# Nanobody mutants against a blue copper domain protein

The target is a blue (type 1) copper domain-containing protein from Nitrososphaerota.

Target sequence: MEEAPMEEAPMEEAPMEPETVEVSIPKGTSTPGCEANEKCFIPSTVTTSVGSTVIWTNDDSAAHTVTSGTAVNGPDGVFDSSILMSGKTFEHTFDEAGSYDYFCVVHPWMTGKVIVV

Starting nanobody, numbered sequentially along the chain: QVQLVESGGGLVQAGGSLRLSCAASERLDSIIIMGWFRQAPGKEREFVAAILLTNGSTDYADSVKGRFTISRDNNKNTISLQMNSLKPEDTAVYYCAALAKEDIGSSGGPFDHWGQGTQVTVSS

Predicted complex (target, then binder):
């Protein structure tokens, strides 16, 4: 008698494991233009899991910030790299699910988003 | 155009303190970032400290952390660099630098305006 029924993999997912995600601030972003194609931060939108760490690297020659919030409403206090000089990195570990807009306070056209699920 | 004038340089013995000031020709609320760089003879100019004037956050070169403090003075249009526990290796010309709000997007450099520099000499 058939004993092992075909079992679809349960739709129950394993919890997403924390990861490390890298974001670049590329050369040339201190002058406007990169925002037209969402290339001021690469990748511009990061989707990741609770507990993950995002590492921003300033690959541009100008100083930048990675500051949570929006240019319109200003910083919201969740994270802020402070001044991020050329070649420097900033890390943030996201321990709560949510959507986190961020921008450069020096160059407000530079925006990005981290979605934590 | 923002003009920057440094003052407060001089000769000091190792272990001593010195306070540099930088006066800007415009109000500080028209400036995004101010900072200090230094250049020793035969070396390239190096970053020392910076302050983001919109929220007061600061950054320092590792070689000066814990010894130097950048601040905005109560007097408008001036930032300062308090230098404690000075070493002969701190001997350099110190430059004030700024990025004004009106200059955002005009250049790719870290700062658009520079002072003439002030000499700091630390004797052993």
């Amino acid at each position: 008698m058939e004993e092992a029924p075909m079992e679809e993999a349960p739709m129950e997912e394993a919890p997403m494991e924390p990861e490390t995600v890298e974001v670049s601030i590329p050369k040339g972003t201190s002058t406007p233009g990169c925002e037209a194609n969402e290339k001021c931060f690469i990748p511009s939108t990061v989707t990741t899991s609770v507990g993950s760490t995002v590492i921003w690297t300033n690959d541009d020659s100008a100083a930048h910030t990675v500051t949570s919030g929006t240019a319109v409403n200003g910083p919201d206090g969740v994270f802020d790299s402070s001044i991020l000089m050329s070649g420097k990195t900033f890390e943030h570990t996201f321990d709560e699910a949510g959507s986190y807009d961020y921008f450069c306070v020096v160059h407000p056209w530079m925006t990005g988003k981290v979605i934590v699920v | 155009q923002v003009q920057l004038v440094e003052s407060g340089g001089g000769l000091v013995q190792a272990g001593g303190s010195l306070r540099l000031s930088c006066a800007a020709s415009e109000r500080l609320d028209s400036i995004i970032i101010m900072g200090w760089f230094r250049q020793a003879p035969g070396k390239e100019r190096e970053f020392v400290a910076a302050i983001l004037l919109t929220n007061g956050s600061t950054d320092y070169a590792d070689s000066v952390k814990g010894r130097f403090t950048i601040s905005r003075d109560n007097n408008k249009n001036t930032i300062s660099l308090q230098m404690n526990s000075l070493k002969p290796e701190d001997t350099a010309v110190y430059y004030c630098a700024a990025l004004a709000k009106e200059d955002i997007g005009s250049s790719g450099g870290p700062f658009d305006h520079w002072g003439q520099g002030t000499q700091v000499t630390v004797s052993s």

Every structure and binding outcome here is computed rather than measured.

Mutant 1. After I33W in the binder's CDR1, the predicted interface is less stable than in the starting design, which remains the incumbent. I33 grazes target A63, I83 and V106, whereas the tryptophan mutant cannot be placed reliably. The indole may be too large for the space between these nonpolar side chains.

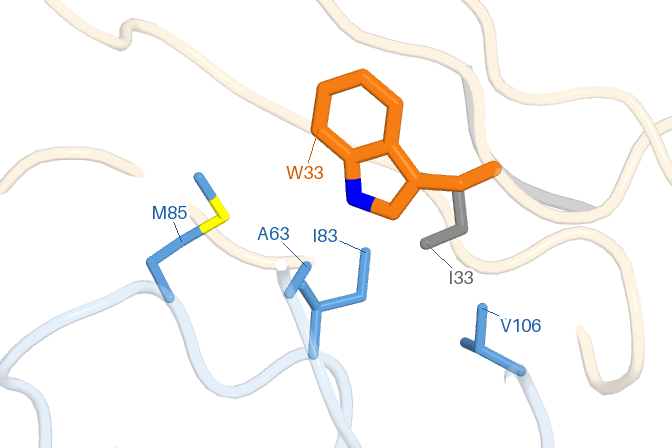
I33W laid onto the earlier pose, with the old side chain gray, the new one orange, and target A63, I83, M85 and V106 blue. Here and below, any dashes link polar atoms that lie close in one sampled model; the text counts only contacts that most of the models share.

Mutant 2. The predicted effect of S57N in CDR2, judged against the incumbent, is neutral, and the mutation is not kept. S57 rests against target S82 and hydrogen-bonds to it. With asparagine the pose is uncertain, so it is unclear whether the longer amide takes over the hydroxyl's role.

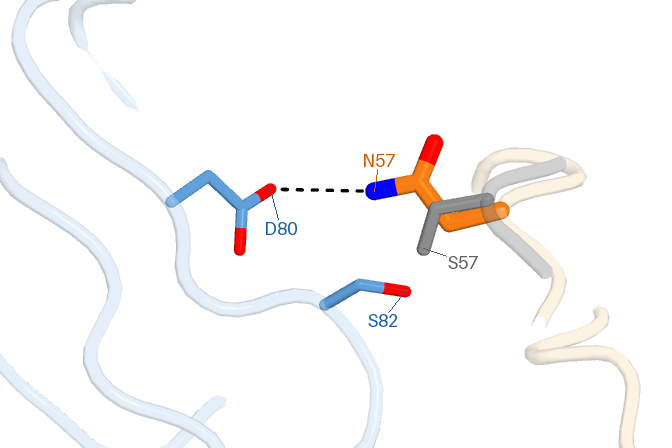
Binder mutation S57N beside target D80 and S82.

Mutant 3. Once P110E is made in CDR3, the binder is expected to grip the target far more tightly, and this mutant becomes the incumbent. P110 only brushes target S61, A62, A63 and M85, while E110 packs against A62. Elsewhere, binder I33 settles onto target I83, S57 trades its hydrogen bond to target S82 for one to the I83 backbone, and D59 gains one to the backbone of target M85. Binder G108 loses its backbone bond to target S61. Replacing the rigid proline with a flexible polar residue may let the whole binding face seat better.

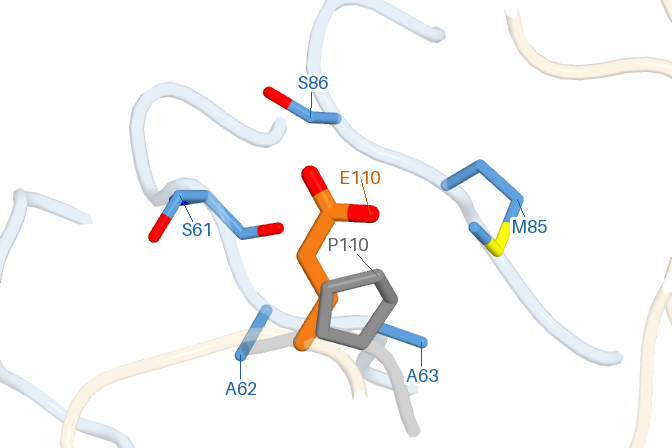
Binder mutation P110E with target S61, A62, A63, M85 and S86.

Mutant 4. The modelled interface after I32M in CDR1 is more stable, and the mutation joins P110E in the incumbent. Both side chains lie against target V106, and binder I104 now packs there too. Methionine is unbranched and flexible, which may help CDR1 and CDR3 close around the same valine.

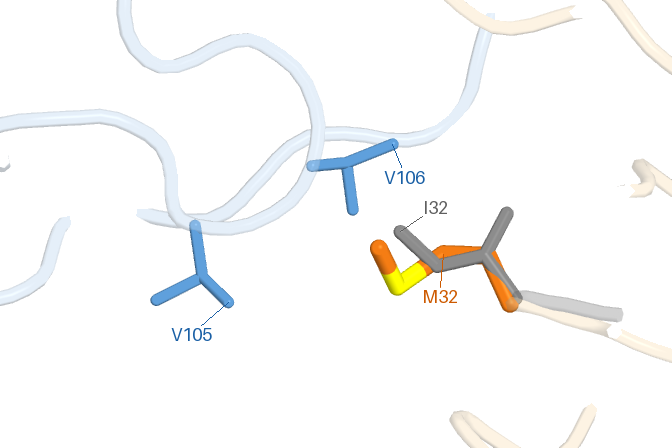
Binder mutation I32M next to target V105 and V106.

Mutant 5. The computed effect of N55H in CDR2 is a reduction in binding, so the incumbent stands. N55 makes a marginal contact with target D80, while H55 leans on target P75. Binder L52 gains packing with target V105, and T58 a backbone hydrogen bond with target S82. However, binder S57 and D59 lose their bonds to the backbone of target I83 and M85, and D59 stops packing against M85. The new contacts seem to be worth less than those they displace.

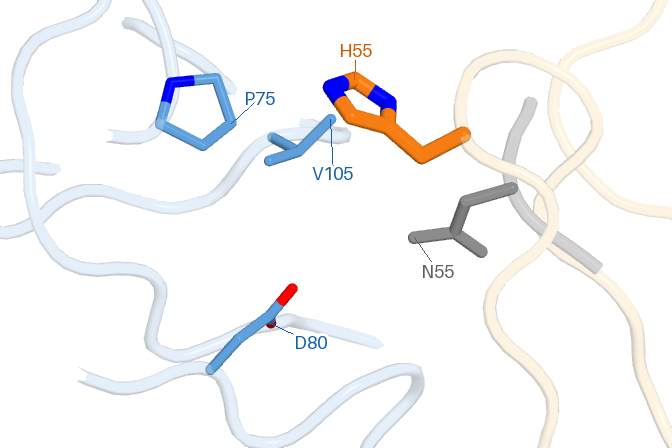
Binder mutation N55H with target P75, D80 and V105.

Mutant 6. With K101L, I104L, E110F and D112S made together in CDR3, the binder is predicted to hold the target far more loosely, and none is kept. In the incumbent, K101 and D112 have no consistent partner, I104 sits against target V106 and W109, and E110 packs against target S61 and A62 while hydrogen-bonding to S61. The mutant has no dependable pose. The two contacting positions are the natural suspects, but this result cannot separate the four mutations.

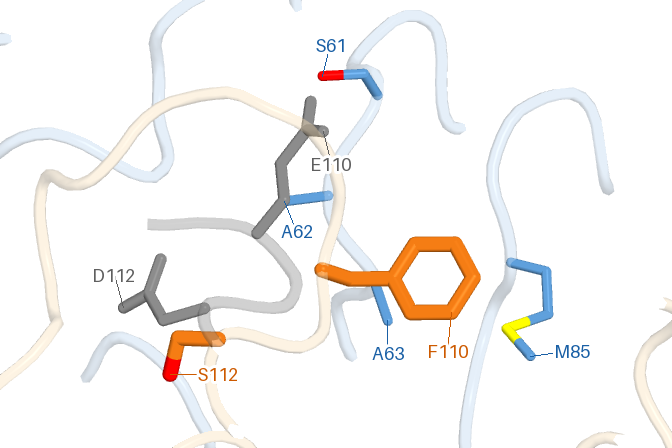
Binder mutations E110F and D112S with target S61, A62, A63 and M85.

Mutant 7. After D29S in CDR1, the interface is predicted to be about as stable as before, and the incumbent is unchanged. Neither aspartate nor serine keeps a contact with the target, so the negative charge here appears to matter little.

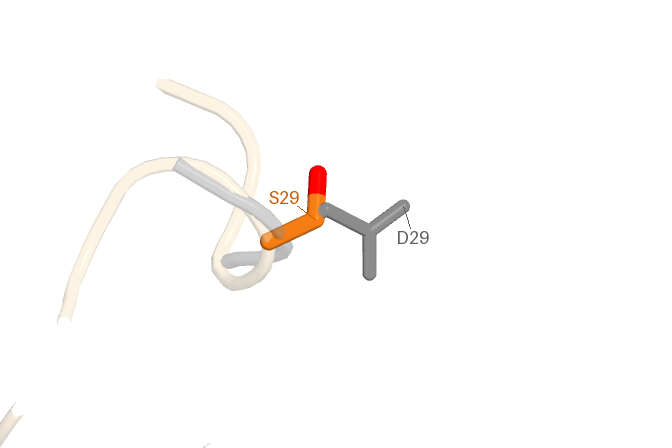
Binder mutation D29S, with no target residue close enough to draw.

Mutant 8. The effect of D59W in CDR2 is a large reduction in predicted binding, and aspartate stays. D59 packs against target I83, M85 and K88, hydrogen-bonds to the M85 backbone and forms a salt bridge with K88. The mutant cannot be positioned with confidence. Tryptophan has neither the charge nor the acceptor oxygens of a carboxylate, so it probably forfeits both polar links while crowding the site.

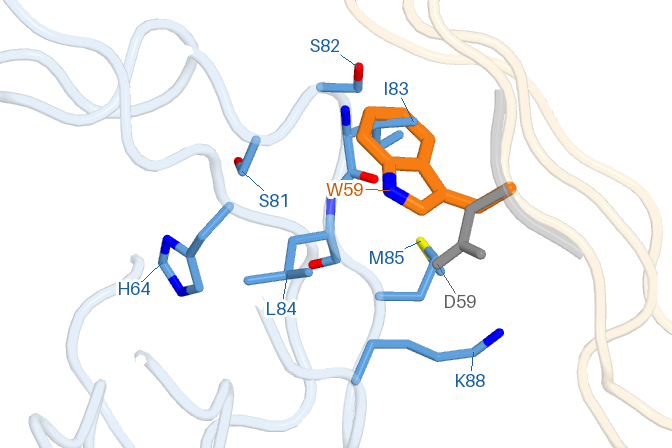
D59W laid onto the earlier pose, among target residues including I83, L84, M85 and K88.

Mutant 9. Once D29S, I33V, T54V and I104V are made across the three CDRs, the binder is expected to grip more tightly, and all four enter the incumbent. Position 29 still has no regular partner, and V54 skims target V105 as T54 did. V33 retains the packing against target I83, and V104 that against target W109, but both give up packing with target V106. The contacts do not explain the gain. D29S alone is neutral, and no single mutation can be credited.

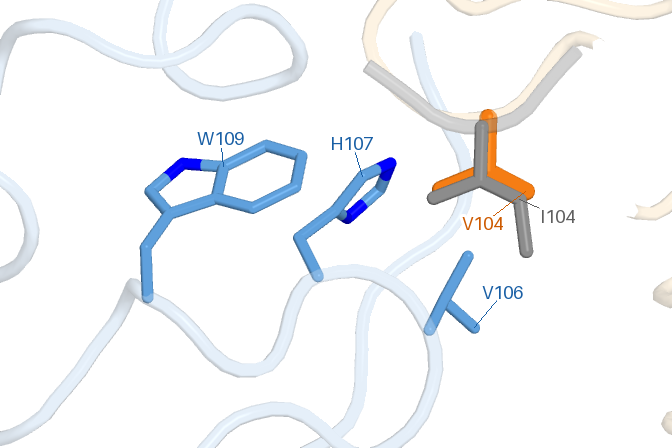
Binder mutation I104V beside target V106, H107 and W109.

Mutant 10. The predicted interface after V104L in CDR3 is far less stable, so valine stays. V104 packs against target W109, whereas L104 only grazes target V106, H107 and W109. Binder V33 gains packing with target V106, which does not compensate. Both valine and isoleucine pack against the tryptophan, suggesting that branching at the beta carbon fits here in a way that leucine's shape does not.

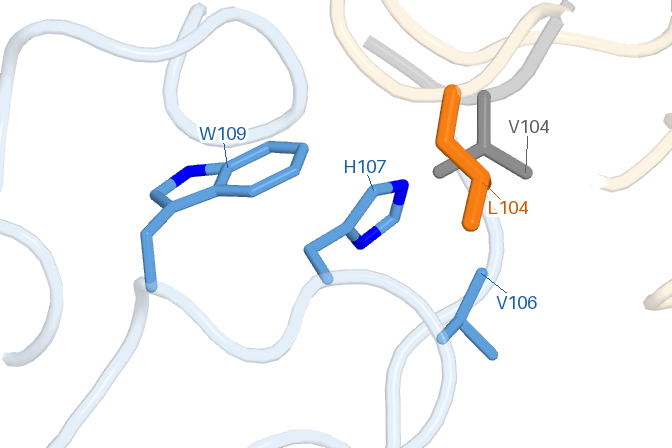
Binder mutation V104L beside target V106, H107 and W109.

Mutant 11. Judged against the incumbent, E110Y in CDR3 brings a large reduction in computed binding and is dropped. E110 lies against target S61 and hydrogen-bonds to it, while the tyrosine mutant finds no reliable pose. A rigid ring may be unable to present its hydroxyl where the flexible glutamate puts its carboxylate.

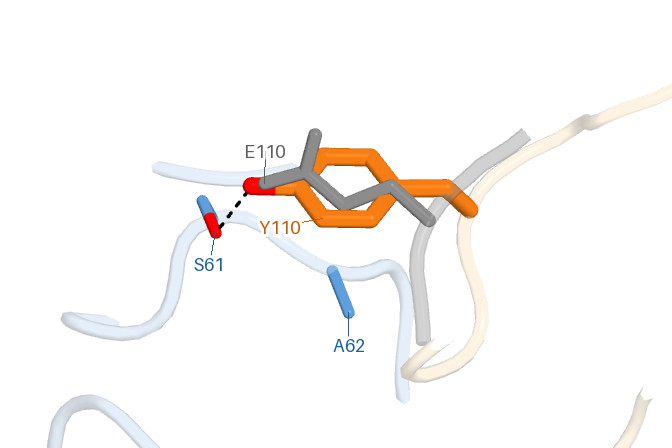
Binder mutation E110Y next to target S61 and A62.

Mutant 12. With G105E in CDR3, the modelled grip is far looser than the incumbent's, and glycine stays. G105 lightly touches target S30, T31, P32 and W109, and E105 packs against P32 and W109. The added packing does not account for the loss. Possibly a charge is costly between these nonpolar rings, or the loop needs glycine's backbone freedom.

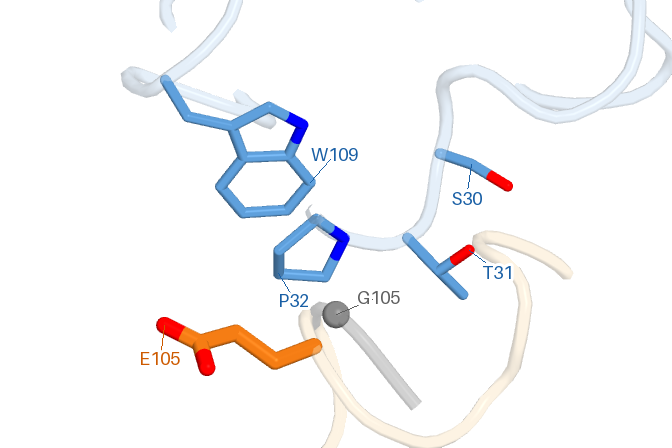
Binder mutation G105E with target S30, T31, P32 and W109.

Mutant 13. After E110F in CDR3, the computed interface is far less stable, and the incumbent stands. F110 packs against target A62 but cannot make glutamate's hydrogen bond to target S61. The pose shifts: binder V33 and A50 lose their packing with target I83 and M85, respectively, and binder S57 loses its bond to the I83 backbone. Together with E110Y, this suggests that an aromatic ring here interferes with how the binder seats.

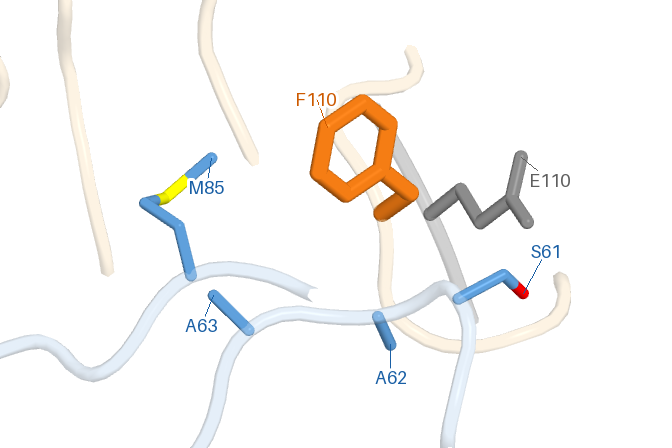
Binder mutation E110F with target S61, A62, A63 and M85.

Mutant 14. The combined effect of L99I, S106G, G108R and F111I in CDR3 is a large reduction in predicted binding, and none is carried forward. In the incumbent, L99 brushes target V106, S106 brushes target S30 and T31, G108 makes a backbone hydrogen bond to target S30, and F111 rests on target M85. The mutant's pose is unresolved. Arginine might crowd the loop and isoleucine might cover M85 less well, but neither is tested alone.

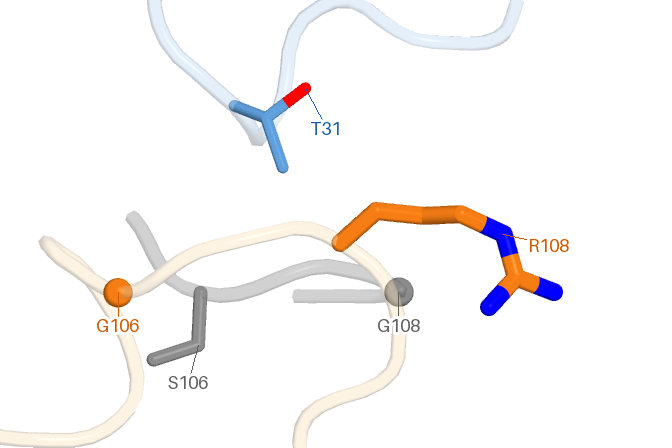
Binder mutations G108R and S106G laid onto the earlier pose near target T31.

Mutant 15. Once M32L is made in CDR1, the binder is expected to hold on far more loosely, so methionine stays. M32 packs against target V106, and the leucine mutant has no trustworthy placement. Methionine is now preferred over both isoleucine and leucine, which points to its reach or unbranched shape rather than hydrophobicity alone.

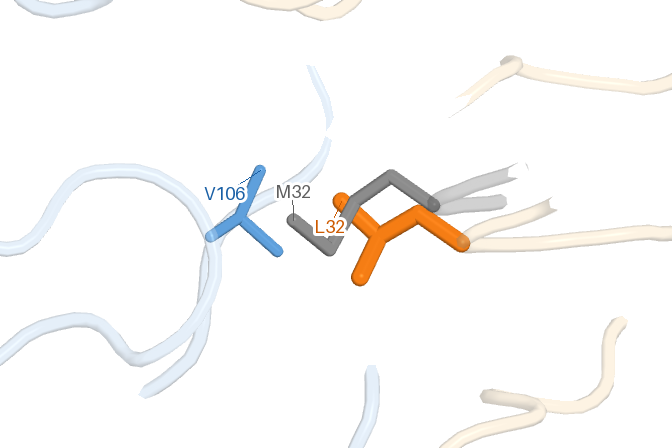
Binder mutation M32L beside target V106.

Mutant 16. The modelled interface after V33L in CDR1 is less stable, and the mutation is dropped. Both residues pack against target I83, and binder L52 gains a contact with target V105. However, binder A50 and D59 lose their packing with target M85 and K88, respectively, and binder S57 loses its bond to the I83 backbone. The larger side chain may nudge CDR2 out of place, consistent with the limited room inferred from I33W.

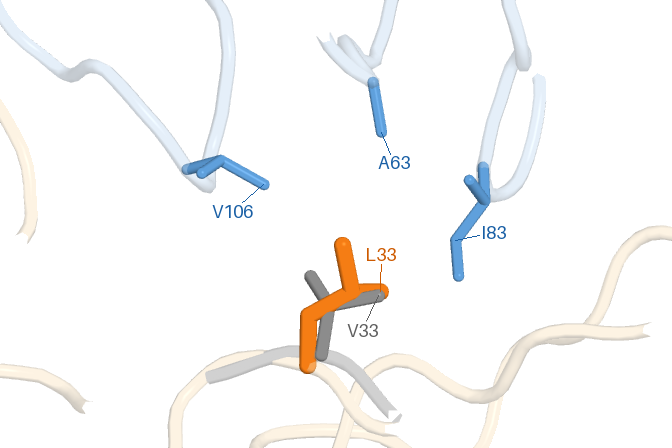
Binder mutation V33L with target A63, I83 and V106.

Mutant 17. The predicted effect of V104S in CDR3 is a large reduction in binding, leaving the incumbent in place. V104 sits against target W109, while the serine mutant settles into no clear pose. A small polar side chain is probably a poor partner for the indole. Taken with V104L, this suggests that the position needs both nonpolar surface and a particular shape.

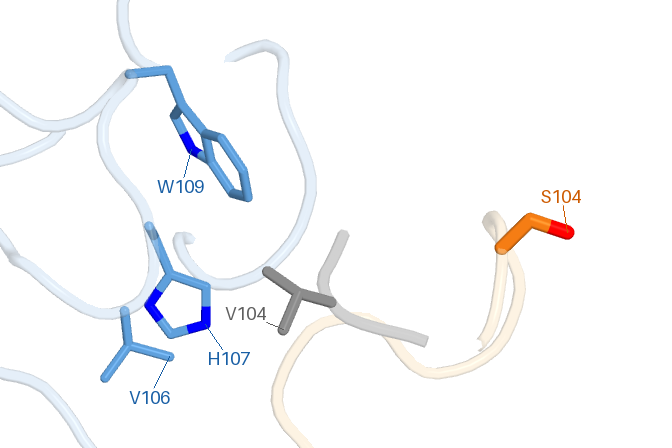
V104S laid onto the earlier pose beside target V106, H107 and W109.

Mutant 18. With L99V in CDR3, the binder is predicted to grip far more loosely, and leucine stays. L99 has only a glancing contact with target V106, and V99 has no lasting contact at all. In the mutant, binder E110 also lies close to target D60, bringing two negative charges together. The lost contact seems too small to explain the result, so leucine may help support the shape of CDR3.

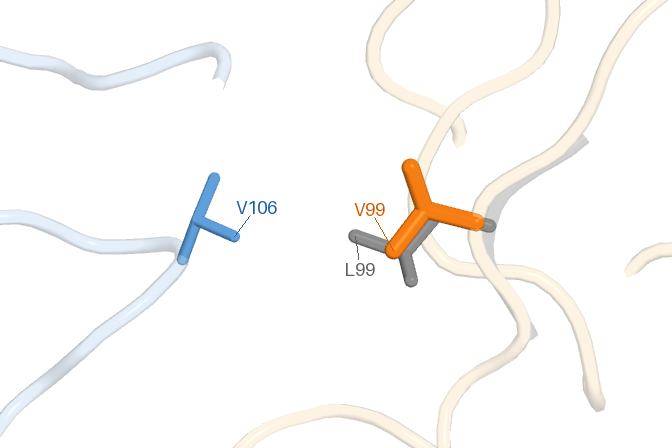
Binder mutation L99V near target V106.

The best design overall is mutant 9, which carries D29S, I32M, I33V, T54V, I104V and P110E. It is predicted to bind far better than the starting nanobody, and its interface is modelled with confidence.

Final sequence: QVQLVESGGGLVQAGGSLRLSCAASERLSSIMVMGWFRQAPGKEREFVAAILLVNGSTDYADSVKGRFTISRDNNKNTISLQMNSLKPEDTAVYYCAALAKEDVGSSGGEFDHWGQGTQVTVSS

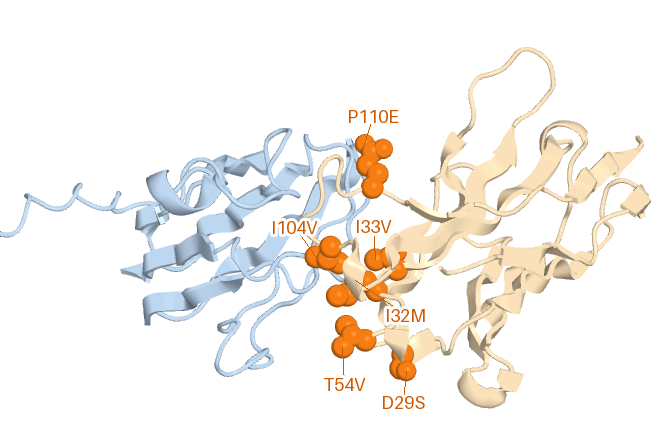
The whole final complex, with the target pale blue, the binder pale orange and the side chains that differ from the start as orange spheres.

The predictions favor a binder that covers target I83 and M85 with nonpolar side chains and secures that stretch with polar links. Binder V33 and L52 meet I83, while F47, A50 and F111 meet M85. Binder S57 and D59 hydrogen-bond to the backbone of those two residues. Target K88 takes salt bridges from binder D59 and D62 and a backbone hydrogen bond from binder Y60, so a small acidic residue suits position 59.

Around that core, the models favor flexible methionine at binder position 32 against target V106, and a beta-branched nonpolar residue at 104 against target W109. Glutamate at 110, which hydrogen-bonds to target S61, gives the largest predicted gain. The binder's CDR3 also keeps L99, G105 and G108, the last making a backbone hydrogen bond to target S30.

The predictions disfavor aromatic residues at binder position 110, tryptophan at 59, leucine or tryptophan at 33, histidine at 55, serine at 104 and glutamate at 105. Even conservative swaps, to leucine at 32 or 104 or to valine at 99, carry large predicted losses. New contacts are a poor trade in these models when they cost CDR2 its hydrogen bonds to the target backbone.